# Tuning an antibody against a seahorse Mth938 domain

The target was an Mth938 domain-containing protein from the seahorse Hippocampus comes, possibly just one domain of it.

Target sequence: MSSPEIVSLSWGRMAVKGAPSPYKDCKVWPGGSRAWDWRETGTEHRPGVQVADVQEVLDKGVDLLLIGRGMNMALQVPPSTVERVTATGVQVRVLQTEAAVAEYNRLARGGANVGGVFHSTC

The binder was an antibody Fv.

Starting sequences: VH: QVQLQQSGPELVRPGVSVKISCKGSGYNFTNSLIHWVKQSHAESLEWIGVINPKDGDTNYNQKFKDKATMTVDISSSTAYLELARLTSEDSAIYYCARQVANRGYLRYWGQGTLVTVSS VL: DIVMTQTPKFLLVSAGDKVTITCKASQSVLKSITWYQQKPGQSPKLLIYYTSRRATGVPDRFTGSGYGTDFTFTISTVQAEDLAVYFCQQKLFYPNTFGGGTKVEIK

Predicted starting complex, target first:
Amino acid sequence: MSSPEIVSLSWGRMAVKGAPSPYKDCKVWPGGSRAWDWRETGTEHRPGVQVADVQEVLDKGVDLLLIGRGMNMALQVPPSTVERVTATGVQVRVLQTEAAVAEYNRLARGGANVGGVFHSTC
Amino acid sequence: QVQLQQSGPELVRPGVSVKISCKGSGYNFTNSLIHWVKQSHAESLEWIGVINPKDGDTNYNQKFKDKATMTVDISSSTAYLELARLTSEDSAIYYCARQVANRGYLRYWGQGTLVTVSS
Amino acid sequence: DIVMTQTPKFLLVSAGDKVTITCKASQSVLKSITWYQQKPGQSPKLLIYYTSRRATGVPDRFTGSGYGTDFTFTISTVQAEDLAVYFCQQKLFYPNTFGGGTKVEIK
């Protein structure tokens, strides 16, 4: 299974190859994607992304996790969240969402074992 | 304590198949990925592939795609590697190794299964 | 496939010597490198993951460093029990390729 390409990104809308409809925020992993619904974990812009938000992607055995922290970078990503993930031997890249999607697609096209969570608004 | 116990040595003729087992204990079997690795000699490790016991999803090294089949039996917490149409080039030690879900490394390894293909 | 070129192939050293082993990846693997030790008759044992993090119970004489394509593994003061073959492995790309190994012997 390979990491699916994110075929379009605009404010509040992300299309992923193989997905039946676009997402507002999304999770992607080798072989799949789904909506990233912050209500599942209680996440807010502050204090930001929790390990619980990325656990499903990590459980797929990815070697690199991309976090798109918003088009205006409003979503916080606590250093403690990054450290908890990297301590396990999984790399984390935290970027503005357009940059995160570009890097994700580059790696996915190159065959990397990459996943991500992406916030497409603020 | 986490253990991966592999089946015993196999001495087989060319052209037959062999099925190696790897029984996990001391952890939740579905919370880990199982990797298979071939060692042809002391300085040659080759990655065969990985299987996720939770959904049966696999990723094979293309080199082994027509040689190896990975399966799991969740009820017995056992992973299997089947090697088809054996030749002398398949003589090796085969290891299973556990990647804990959300970890990027192989901490726990089975003891290895020696497969010897003689003509 | 990512080719991992591991050097040297063989080291004969005295107890207390510094051992340095290198792996070069054919393209960037970022920090996705693990190092294993395999003693005679045993399974591989994880020593270092994420380029530089020691696995639990691994003595601090074992260290790793690098980024991208060039990686180094060091034993600062080699002990008699460190006689083994050492392997690097990249894990960013499938297949997760190994280096060719370095046999370390203690005289």

The site spanned the target's helices around Leu58, Thr88 and Leu107, strand residues Leu64 and Gln91, and neighbouring loops. Antibody residues carry H: (heavy) or L: (light), target residues have no prefix, and numbering is sequential along each chain.

All structures and outcomes here were computed, by predicting each complex and scoring its interface, and none was measured. Each round was compared with the parent sequence, the best design up to then.

## CDR-H3 and CDR-L1

Round 1 changed H:arginine 103 to asparagine and L:serine 32 to threonine, and scored far below the parent sequence. H:Arg103 had rested against Thr88, while L:Ser32 had hydrogen-bonded to Asp63 and Gln91. The variant could not be placed reliably, leaving the cause unclear.

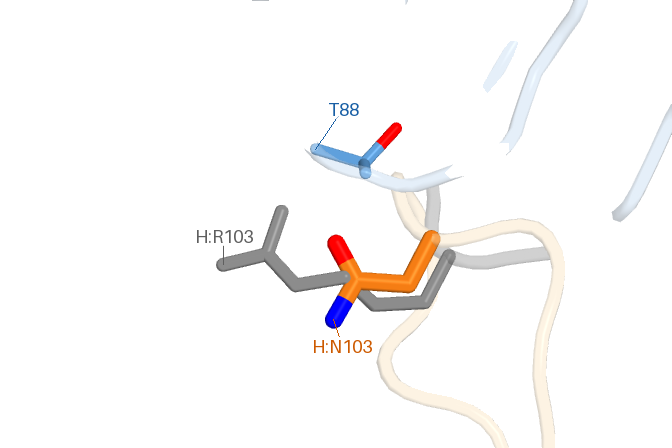
H:arginine 103 to asparagine beside Thr88, with the old side chain gray, the new one orange and the target blue. Dashes in these pictures mark polar contacts in a single prediction; the text counts only contacts that most of the models share.

Round 2, H:asparagine 102 to serine with L:leucine 30 to phenylalanine, came out far ahead in the prediction and became the parent sequence. H:Ser102 kept the hydrogen bonds to Leu58 and Thr88, which used its backbone and needed no long side chain. L:Phe30 reached beyond Gln91 to Leu64, a plausible hydrophobic partner for a ring. L:Lys91 also gained a salt bridge with Asp63. The credit could not be divided between the mutations.

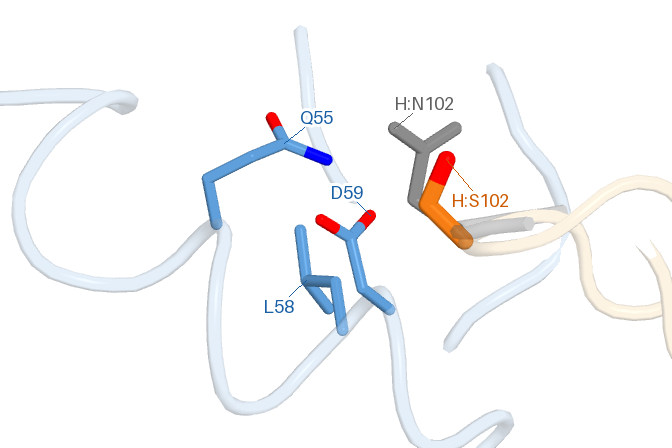
H:asparagine 102 to serine, with Gln55, Leu58 and Asp59.

Round 3 took H:leucine 33 to tyrosine and H:serine 102 back to asparagine. It was far inferior by the score. H:Tyr33 added hydrogen bonds to the backbone of Asp59, Lys60 and Gly61, where leucine had only touched Gly61. H:Asn102 bonded to Asp59 but lost the backbone bond with Leu58. Asparagine had made that bond in the starting design, so the loss may have reflected the combination.

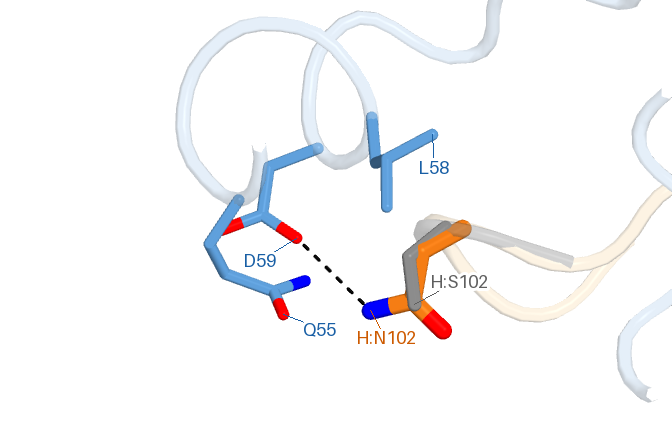
H:serine 102 to asparagine, with Gln55, Leu58 and Asp59.

## CDR-L3 and the surface around Asp63

Round 4 combined L:lysine 91 to arginine, L:phenylalanine 93 to leucine and L:tyrosine 94 to leucine. The trio fell far behind in the prediction, with no dependable binding geometry. Previously, L:Lys91 had paired with Asp63, L:Phe93 had covered Leu107, Gly110 and Ala112, and L:Tyr94 had hydrogen-bonded to Gly111 and Asn113. Two leucines may have covered that patch poorly.

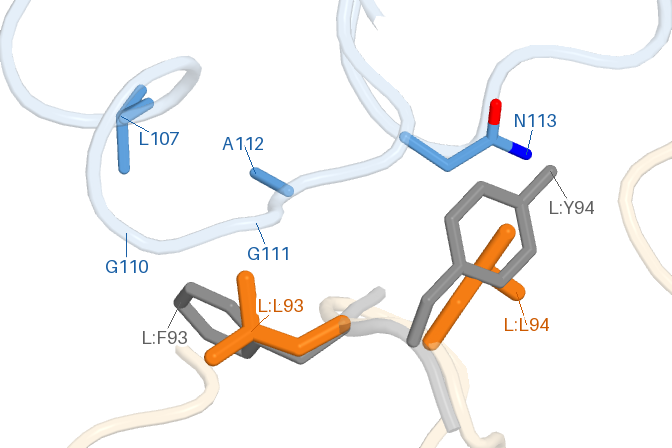
L:phenylalanine 93 and L:tyrosine 94, each to leucine, with Leu107, Gly110, Gly111, Ala112 and Asn113.

In round 5, H:glycine 104 to serine and L:serine 32 to leucine scored above the parent sequence, and both were carried forward. H:Ser104 retained glycine's backbone bond with Thr88, added a hydrogen bond to Asp63 and settled against Gly89 and Val90. L:Leu32 lay against Asp63 and Gln91, which serine had by then only grazed. Together they probably filled spare room, with a small hydroxyl suiting the acidic Asp63.

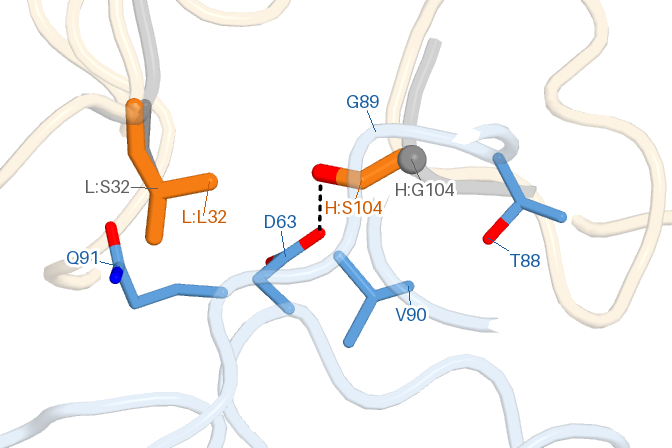
H:glycine 104 to serine and L:serine 32 to leucine, with Asp63, Thr88, Gly89, Val90 and Gln91.

Round 6 tried L:phenylalanine 30 to threonine and L:leucine 92 to phenylalanine, and came out far behind in the prediction. L:Thr30 hydrogen-bonded to Gln91 but gave up the ring's contacts with Leu64 and Arg93. L:Phe92 stayed on Leu64 and reached Leu107, while losing Ala112 and the backbone bond with Asn113. One new polar contact apparently did not repay those losses.

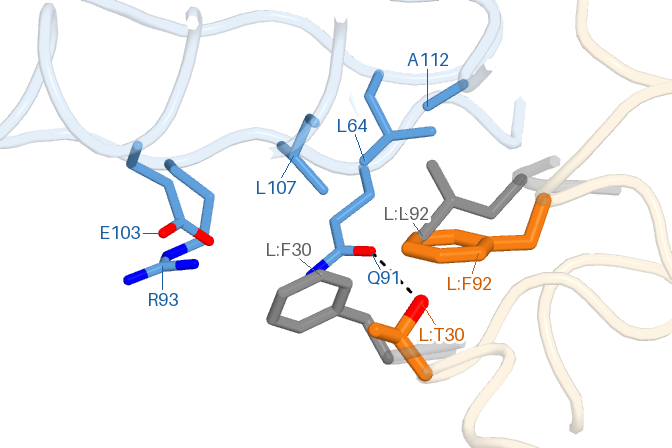
L:leucine 92 to phenylalanine and L:phenylalanine 30 to threonine, with Leu64, Gln91, Arg93, Glu103, Leu107 and Ala112.

## The region around Thr88 and Gly89

Round 7 paired H:serine 102 to aspartate with H:serine 104 to glycine, and scored far below the parent sequence. H:Asp102 found a hydrogen bond to Gln55, but lost the backbone bond with Leu58 and sat near Asp59, where like charges would repel. H:Gly104 kept only its bond with Thr88, surrendering Asp63, Gly89 and Val90. Either change could have been costly.

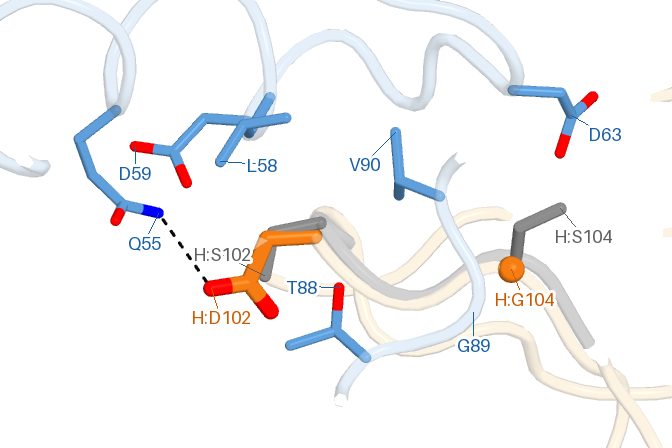
H:serine 102 to aspartate and H:serine 104 to glycine, with Gln55, Leu58, Asp59, Asp63, Thr88, Gly89 and Val90.

Round 8 brought H:serine 104 to aspartate and L:tyrosine 50 to arginine. By the score it was far inferior, and its placement on the target was uncertain. In the old geometry, aspartate would have faced Asp63 with a matching charge. Arginine also replaced a flat ring that had spread across Thr86, Gly89, Val90 and Gln91.

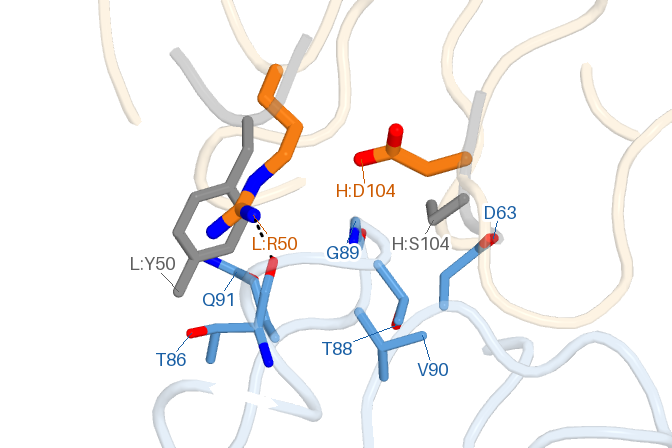
L:tyrosine 50 to arginine and H:serine 104 to aspartate, with Asp63, Thr86, Thr88, Gly89, Val90 and Gln91.

For round 9, the mutations were H:tyrosine 105 to phenylalanine, L:arginine 53 to glycine and L:phenylalanine 93 to leucine. The variant scored far below the parent sequence and yielded no trustworthy complex. Glycine could not reproduce L:Arg53's salt bridge with Glu83 or its hydrogen bonds to Thr86. H:Tyr105, beside Thr88, also lost its hydroxyl, and the ring by Leu107 was gone, so no single cause stood out.

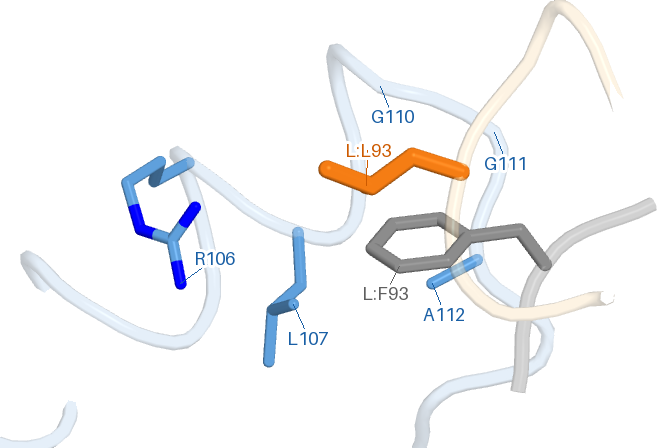
L:phenylalanine 93 to leucine, with Arg106, Leu107, Gly110, Gly111 and Ala112.

Round 10 changed L:tyrosine 50 to histidine and L:leucine 92 to phenylalanine, ending far behind in the prediction. The smaller L:His50 bonded to the Gly89 backbone but no longer reached Val90. L:Phe92 again traded Ala112 and Asn113 for Leu107, and L:Arg53 lost its hydrogen bonds to Thr86. Reduced coverage at position 50 and extra bulk at 92 were both plausible causes.

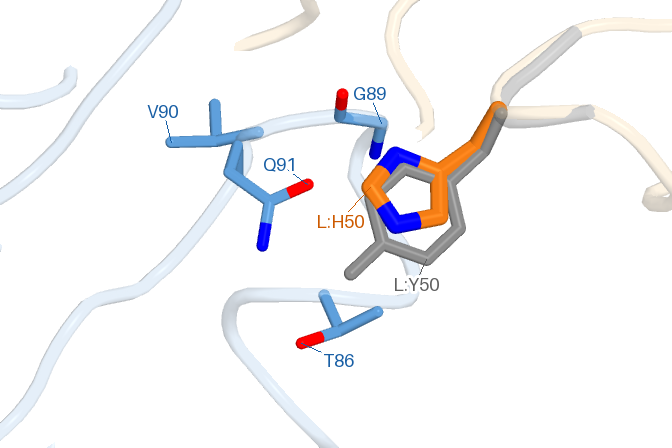
L:tyrosine 50 to histidine, with Thr86, Gly89, Val90 and Gln91.

With H:serine 102 to tryptophan and H:serine 104 to glutamate, round 11 proved far inferior by the score. No reliable arrangement emerged. The serines had fitted closely against Leu58 and Gly89, so larger residues probably crowded the loop, and glutamate would have brought negative charge toward Asp63.

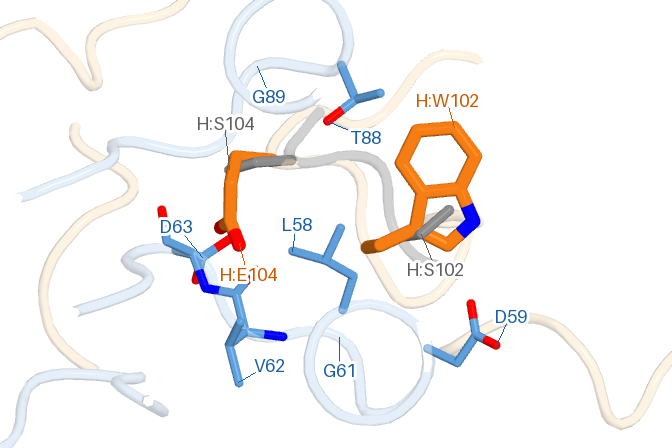
H:serine 102 to tryptophan and H:serine 104 to glutamate, laid onto the parent sequence's pose, with Leu58, Asp59, Gly61, Val62, Asp63, Thr88 and Gly89.

Round 12 made three mutations: H:serine 104 to threonine, L:leucine 32 to phenylalanine and L:arginine 53 to glutamate. It scored far below the parent sequence, and the model could not settle on a complex. The first two added bulk where both old residues had met Asp63. The third turned Glu83's salt-bridge partner into a like charge, a likely penalty.

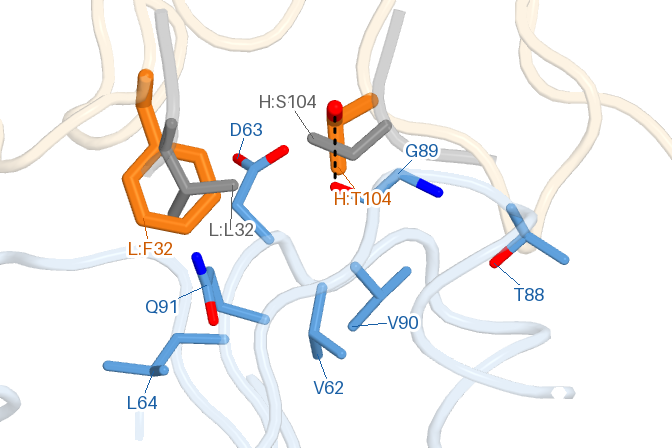
H:serine 104 to threonine and L:leucine 32 to phenylalanine, with Val62, Asp63, Leu64, Thr88, Gly89, Val90 and Gln91.

In round 13, H:arginine 103 to leucine and L:tyrosine 50 to glutamine came out far behind in the prediction. H:Leu103 touched Thr88 just as arginine had. L:Gln50 formed hydrogen bonds to the backbone of Gly89 and Val90, but lost contact with Thr86 and Gln91. As with histidine, this suggested that broad coverage mattered more here than added hydrogen bonds, though the mutation was not tested alone.

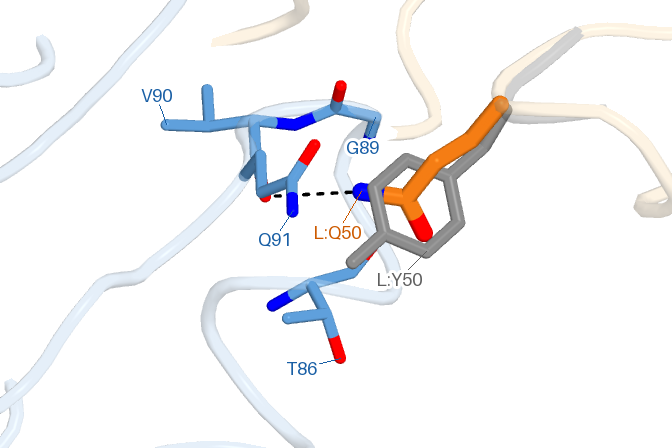
L:tyrosine 50 to glutamine, with Thr86, Gly89, Val90 and Gln91.

## CDR-H1, CDR-H2 and CDR-L3

Round 14 changed H:leucine 33 to phenylalanine, H:aspartate 57 to lysine and L:tyrosine 94 to arginine. It was superior by the score, and all three were kept. H:Phe33 extended from Gly61 onto Lys60, as tyrosine had, but without tyrosine's hydrogen bonds. H:Lys57 stayed against Met1 while losing the bond to its backbone, and L:Arg94 preserved the bonds to Gly111 and Asn113. Elsewhere, H:Gln99 gained a bond to the Gly61 backbone, L:Leu92 reached Leu107, and L:Lys91 lost its salt bridge with Asp63. These mixed changes did not clearly explain the gain.

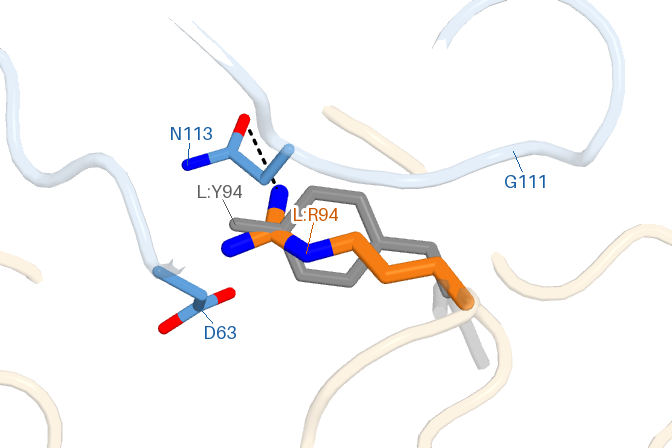
L:tyrosine 94 to arginine, with Asp63, Gly111 and Asn113.

## The whole interface

The best design combined the mutations of rounds 2, 5 and 14. It scored far above the start, with a confidently predicted interface.

Final sequences: VH: QVQLQQSGPELVRPGVSVKISCKGSGYNFTNSFIHWVKQSHAESLEWIGVINPKDGKTNYNQKFKDKATMTVDISSSTAYLELARLTSEDSAIYYCARQVASRSYLRYWGQGTLVTVSS VL: DIVMTQTPKFLLVSAGDKVTITCKASQSVFKLITWYQQKPGQSPKLLIYYTSRRATGVPDRFTGSGYGTDFTFTISTVQAEDLAVYFCQQKLFRPNTFGGGTKVEIK

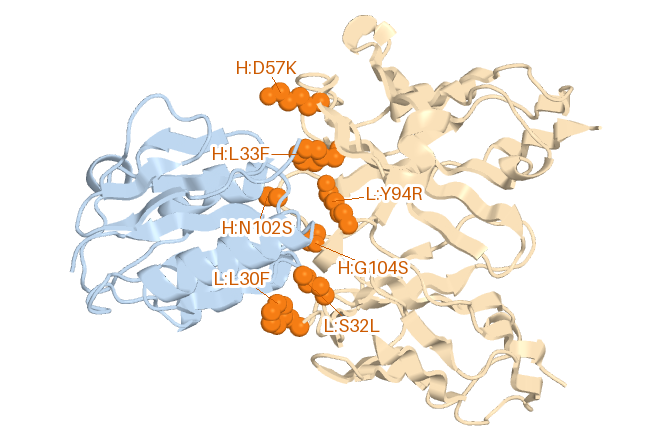
The final complex, with the target pale blue, the antibody pale orange and side chains that differ from the start as orange spheres.

Because mutations always came in groups, preferences at single positions remain inferences. At the centre, the predictions favored small, neutral serines in CDR-H3: H:Ser102 making backbone bonds with Leu58 and Thr88, and H:Ser104 bonding to Thr88 and Asp63.

Around them, the predictions favored broad hydrophobic or aromatic contact: L:Phe30 and L:Leu92 on Leu64, L:Leu32 by Gln91, L:Tyr50 across Thr86 to Gln91, L:Phe93 by Leu107, and H:Phe33 over Lys60 and Gly61. At the edges they favored a positive L:Arg53 opposite Glu83, and a long, hydrogen-bonding residue at L:94 beside Asn113.

The changes to avoid, by these predictions, were acidic side chains facing Asp59, Asp63 or Glu83, extra bulk at H:102, H:104 or L:92, and giving up an aromatic ring at L:30 or L:50 for a hydrogen bond.